# Editing a minibinder against a bacterial ferritin-like protein

The target was a bacterial ferritin-like diiron domain-containing protein.

Target sequence: MGKQARKIVGVDVKKLINDLNKAYCDEWLAFYSYRFMGQVVSGVGYEDMAEFLNKTADIELEHSRELADRIVELGGTPVAQFGMIEKNANVAYPVPPDKTDDYNAIVSTVLAAEAAAIDVYQAIANETFGKDHVTHNVVMHILSEEIQHEEMFENLGLVKQEVEPVKKEAVTARY

Starting binder sequence: SMTYEEVRELIRELMRDPYVTEDEFNFLMALLIKLMMDGPDDEDVREEILEKAKKIRKKIEERRAKQ

Predicted starting complex, target first:
């Protein structure tokens, strides 16, 4: 990113890069989880559930690219080591259900991860509002997609119970 | 009323239509998931889904007619 662009950011750039990197790691965890579930899903109707999971995974992968692009524009570097992704993430890994034909559990896993993502992007949107308009715009685009998807599932009655955001215990970074 | 498979095939046909919008595709995908989870044993759910899919079909047909 150019020197002038870094100068006009009205927020602590190092902290913002760190926050974006954590979200970048969240997206990789979601991508991996959904891609895996799409690969192993079974039972009657598995083709449709696999298509849903694979499409959702592709969306999360695109989110990771958008975040990585912005991190680089700010003069940062996306998390480079695969072994550091889970440790740097905001959220716990969305663990695929043991039963590959339990569609309620599969959908609940995706929706819990989306709820956690909404919280993360809302926080970054609040941090950047009126300060870093470029990052705010990137994050609002992603946030809008997550909210729209959640509302679609809620309106169709696919949320069978209140979904809690997937949360991690406090983690001390010692890597 | 239409069977589970008949509703499913309608939804999948609409998802492949060249005039479907991205938002409509995403909603049809969600309808497909709802149908799969709740529709096999519930005629009322299948009928509700069918009505929503038909509304999208009408919009697709209107766009095709304007081309």
């Amino acid at each position: 990113m150019g020197k002038q662009a870094r100068k006009i950011v009205g927020v602590d750039v190092k902290k913002l890069i760190n926050d974006l990197n954590k979200a970048y790691c969240d997206e990789w965890l979601a991508f991996y989880s959904y891609r895996f579930m799409g690969q192993v899903v079974s039972g009657v109707g598995y083709e449709d559930m696999a298509e849903f999971l694979n499409k959702t995974a592709d969306i999360e992968l695109e989110h990771s690219r958008e975040l990585a692009d912005r991190i680089v524009e700010l003069g940062g570097t996306p998390v480079a080591q695969f072994g550091m992704i889970e440790k740097n993430a905001n959220v716990a890994y969305p663990v695929p259900p043991d039963k590959t034909d339990d569609y309620n559990a599969i959908v609940s896993t995706v929706l819990a991860a989306e709820a956690a993502a909404i919280d993360v992007y809302q926080a970054i949107a609040n941090e950047t509002f009126g300060k870093d308009h470029v990052t705010h715009n990137v994050v609002m685009h992603i946030l809008s997609e997550e909210i729209q998807h959640e509302e679609m599932f809620e309106n169709l009655g696919l949320v069978k119970q209140e979904v809690e955001p997937v949360k991690k215990e406090a983690v001390t970074a010692r890597y | 009323s239409m069977t589970y498979e008949e509703v499913r095939e309608l939804i999948r046909e609409l998802m492949r239509d060249p005039y479907v919008t991205e938002d409509e595709f995403n909603f049809l995908m969600a309808l497909l998931i709802k149908l799969m989870m709740d529709g096999p044993d519930d005629e009322d759910v299948r009928e509700e889904i069918l009505e929503k899919a038909k509304k999208i079909r009408k919009k697709i047909e209107e766009r095709r007619a304007k081309q």

All structures, and all judgments of whether an edit helped, hurt or preserved binding, were computed rather than measured.

## Round 1: L32->P and K34->N

Computed against the starting design, L32->P with K34->N was strongly negative for binding. In binder helix 2, L32 had rested against target D48, while K34 had contacted target L156 and L158 and hydrogen-bonded to the L156 backbone. The variant had no reliable pose. Proline may have broken the helix, and asparagine lacks lysine's reach, but their effects were not separated.

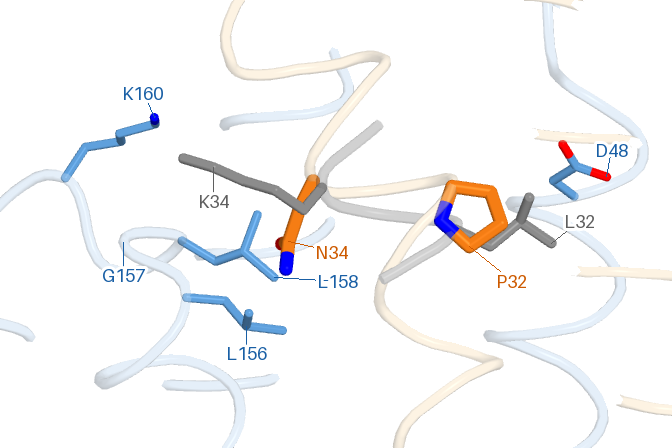
L32->P and K34->N overlaid on the earlier pose near target D48, L156 and L158, with old side chains gray, new ones orange and target residues blue. Each close-up shows one of several predicted models, with close polar atoms joined by dashes; the text goes by what most predictions agree on, which may be fewer bonds.

## Round 2: L32->Y and M37->I

Predicted binding by the L32->Y, M37->I variant fell far behind that of the running best, still the starting design. Binder L32 had touched target D48, and binder M37 had reached target Y103, N104, V107 and L158. With no dependable pose, crowding by tyrosine could not be distinguished from loss of methionine's reach.

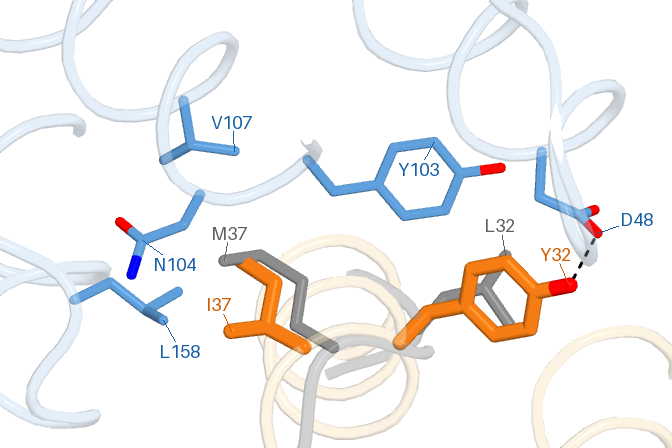
L32->Y and M37->I with target D48, Y103, N104, V107 and L158.

## Round 3: F27->Y, A30->K and L32->Y

Next to the running best, the F27->Y, A30->K, L32->Y variant was predicted to bind far worse. Binder F27 and A30 had covered a hydrophobic patch formed by target M152, F153 and L156. The variant could not be placed with confidence. A long, charged lysine plausibly fitted poorly in alanine's space, although either tyrosine could also have contributed.

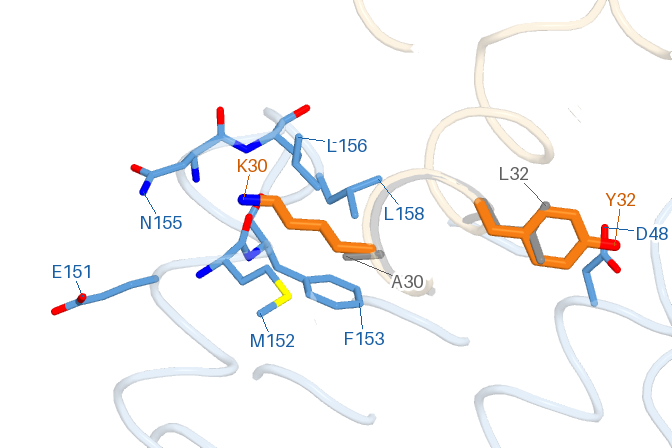
A30->K and L32->Y overlaid on the earlier pose near target D48, M152 and F153.

## Round 4: R8->P and I33->D

With R8->P and I33->D, modelled engagement with the target faded sharply. R8, in binder helix 1, had formed a salt bridge with target D48, and binder I33 had nestled against target M49, F52 and L158. No trustworthy pose emerged. Either a proline within a helix or a charge buried among nonpolar residues could explain the loss.

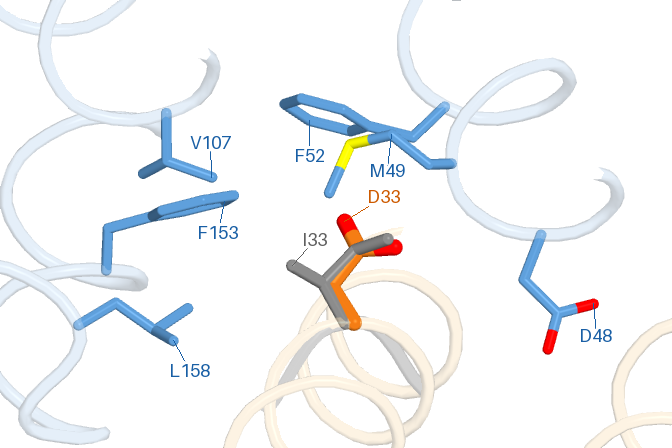
I33->D overlaid on the earlier pose near target M49, F52 and L158.

## Round 5: N26->I, D38->Y and K52->M

The computed outcome of N26->I, D38->Y and K52->M was flat for binding against the running best. Binder I26 settled on target M152, which asparagine had only grazed. Binder Y38 traded a salt bridge with target K160 for a hydrogen bond to N104 and contact with L158, while M52 in binder helix 3 stayed on target L156.

Elsewhere, binder E22 gained a salt bridge with target K55, but binder M29, I33 and M37 lost touch with target E51, L158 and V107, respectively. Gains and losses may have cancelled, and the edits were not kept.

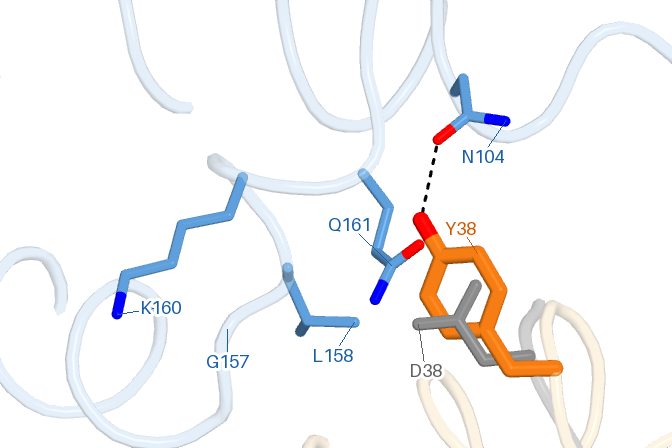
D38->Y with target N104, L158 and K160.

## Round 6: N26->T and I33->M

Predicted binding by the N26->T, I33->M variant trailed that of the running best. Binder T26 lay against target M152, and binder M33 retained isoleucine's contacts with target M49, F52 and L158. The contacts did not explain the decline, though a flexible methionine may cost more to hold in place.

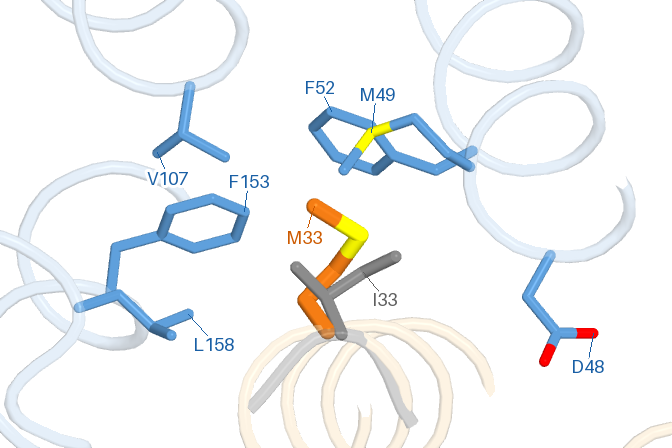
I33->M with target M49, F52 and L158.

## Round 7: N26->M and M37->I

Compared with the running best, the N26->M, M37->I variant was expected to bind better. Where binder N26 had only brushed target K55 and M152, methionine lay against both and reached I59. Binder I37 kept target Y103 but gave up N104, V107 and L158.

The longer nonpolar side chain at position 26 seemed the likelier source of the gain, although neither edit was tested alone. The result also cast suspicion on L32->Y, the partner of M37->I in round 2. This variant became the running best.

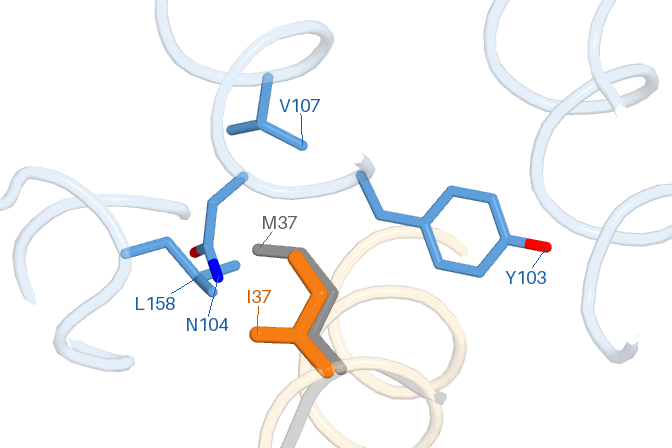
M37->I with target Y103, N104, V107 and L158.

## Round 8: I33->W and K34->H

Modelled engagement of the I33->W, K34->H variant dropped far below that of the new running best. Binder I33 had sat among target M49, F52, F153 and L158. In a changed pose, tryptophan kept M49 but otherwise met target Y103, N104, V107, L156 and G157. It also took over the hydrogen bond to the L156 backbone, while binder H34 moved to target V159. The large ring probably did not fit the original site, and its new contacts apparently could not compensate.

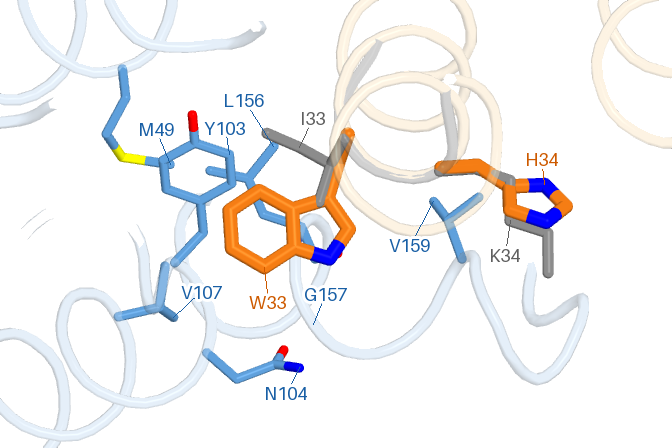
I33->W and K34->H with target M49, Y103, L156 and V159, the old binder overlaid on the new pose.

## Round 9: I33->M and M36->Q

Computed against the running best, I33->M with M36->Q was negative for binding. Binder M33 kept target M49 and F52 and added D48, but lost F153 and L158. Binder Q36 stayed on target G45 and hydrogen-bonded to D48, but left M49 and Y103. An exposed hydrogen bond was probably a poor exchange for hydrophobic contact.

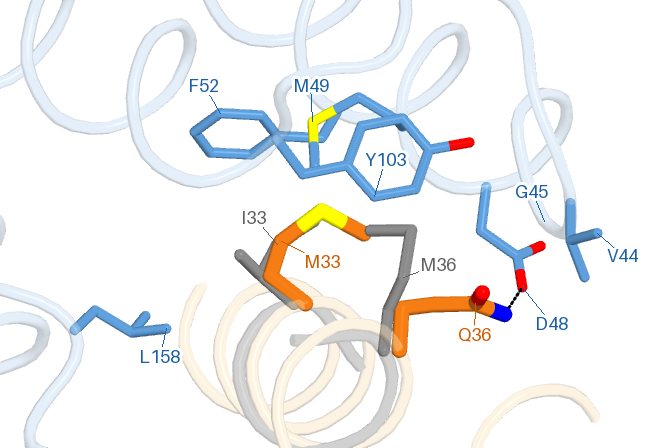
I33->M and M36->Q with target G45, D48, M49, F52 and Y103.

## Round 10: R8->F and M29->Y

Expected binding by the R8->F, M29->Y variant lagged far behind that of the running best. Binder R8 had paired with target D48, and binder M29 had lain across target E51, F52 and K55. The variant's placement was uncertain. Phenylalanine cannot form a salt bridge, and a rigid tyrosine may not have fitted where methionine could bend.

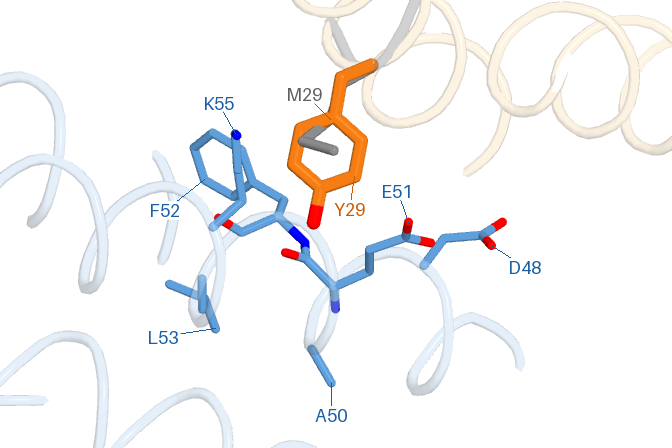
M29->Y overlaid on the earlier pose near target E51, F52 and K55.

## Round 11: Y4->K, R8->K and R12->H

Beside the running best, the Y4->K, R8->K, R12->H variant was predicted to bind much worse. In binder helix 1, Y4 had skimmed target D48, R8 had formed a salt bridge with it, and R12 had bridged both D48 and E51. No reliable pose was found. Lysine preserves arginine's charge whereas histidine is mostly neutral, making R12->H a plausible but unproven cause.

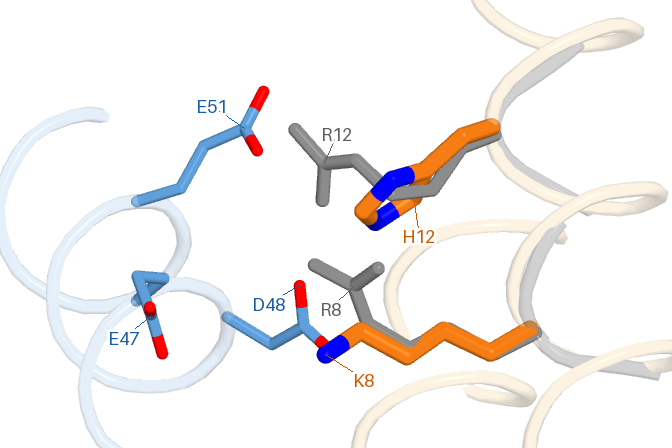
R8->K and R12->H overlaid on the earlier pose near target E47, D48 and E51.

## Round 12: D23->I, L32->Y and I33->V

With D23->I, L32->Y and I33->V, predicted engagement weakened greatly relative to the running best. Binder D23 had made only glancing contact with target Q148, while binder L32 had rested on target D48 and binder I33 on the hydrophobic cluster around target F52. Like the earlier variants carrying L32->Y, this one lacked a dependable pose, suggesting that the ring was too bulky there.

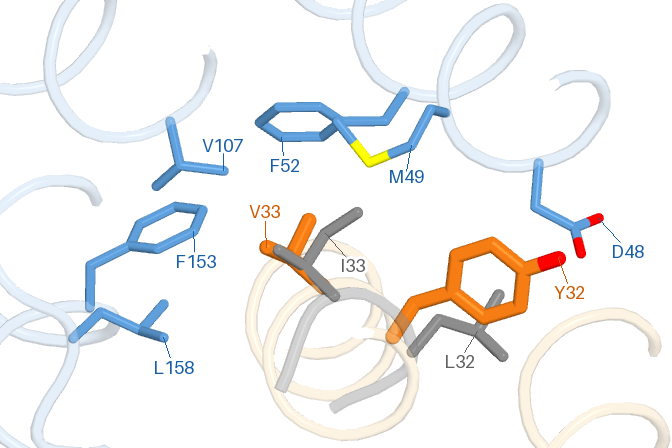
L32->Y and I33->V with target D48, M49, F52, F153 and L158.

## Round 13: R12->K and L31->V

The computed effect of R12->K with L31->V was neutral for binding against the running best. Binder K12 preserved the salt bridges to target D48 and E51, and binder V31 remained on target L156, although binder I33 lost target L158. Positive charge at position 12 appeared to matter more than arginine itself. The edits were not carried forward.

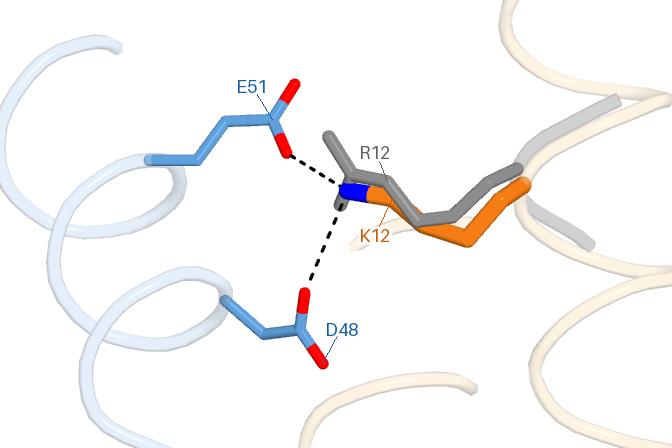
R12->K with target D48 and E51.

## Round 14: R12->H and K34->Q

Predicted binding by the R12->H, K34->Q variant fell far short of the running best's. Binder Q34 retained lysine's contacts with target L156 and L158, including the backbone hydrogen bond. Binder H12, however, replaced the salt bridges to target D48 and E51 with a hydrogen bond to D48. Lost charge at position 12 was the likelier cause, consistent with rounds 11 and 13, though K34->Q also removed a charge.

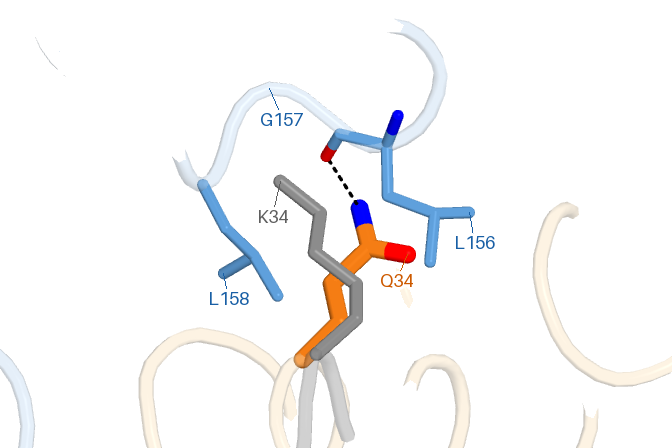
K34->Q with target L156, G157 and L158.

## Round 15: I33->V, M36->I and D44->E

With I33->V, M36->I and D44->E, modelled engagement strengthened over the running best. Binder V33 still met target M49, F52, F153 and L158. Binder I36 kept target M49 and Y103 and exchanged G45 for D48. Position 44, in binder helix 3, had no steady target contact before or after. Compact branched side chains may have seated more snugly, but these small contact changes did not clearly explain the gain. All three edits were kept.

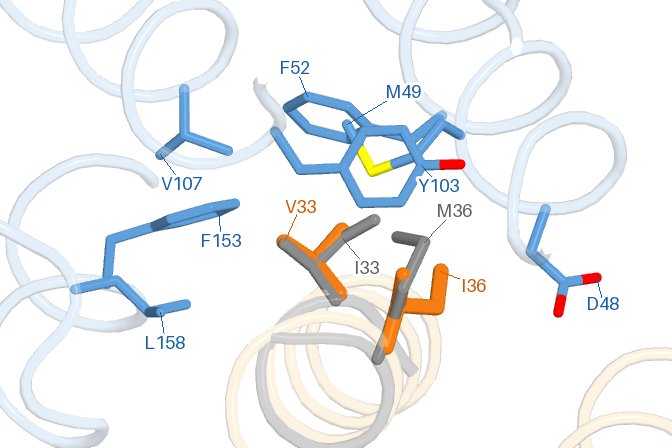
I33->V and M36->I with target D48, M49, F52, Y103, F153 and L158.

## The design with N26->M, I33->V, M36->I, M37->I and D44->E

The best design overall combined the edits of rounds 7 and 15. It had a confidently modelled interface and was predicted to bind far better than the starting design.

Final binder sequence: SMTYEEVRELIRELMRDPYVTEDEFMFLMALLVKLIIDGPDDEEVREEILEKAKKIRKKIEERRAKQ

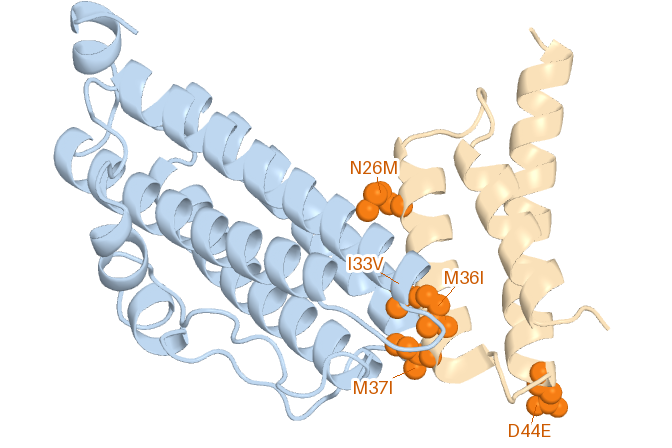
The final complex, with the target pale blue, the binder pale orange and side chains that differ from the start as orange spheres.

## What the predictions favored

The predictions favored a largely nonpolar face on binder helix 2. It placed a long methionine at 26 against target K55, I59, H149 and M152, alanine at 30 against target F153, and valine or isoleucine at 33 among target M49, F52, F153 and L158. Isoleucines at 36 and 37 met target Y103. Binder F25, F27, M29, L31 and L32 completed this face, with K34 hydrogen-bonding to the target L156 backbone. On binder helix 1, positive charge was favored opposite target D48 and E51, with arginine at 8 and either arginine or lysine at 12.

The predictions disfavored variants with proline in these helices, charge at 30 or 33, methionine or tryptophan at 33, tyrosine at 29 or 32, glutamine at 36, or loss of positive charge at 8 or 12. Because edits always came in groups, the best-supported ones to avoid were those that recurred only in poorer variants: L32->Y, R12->H and I33->M.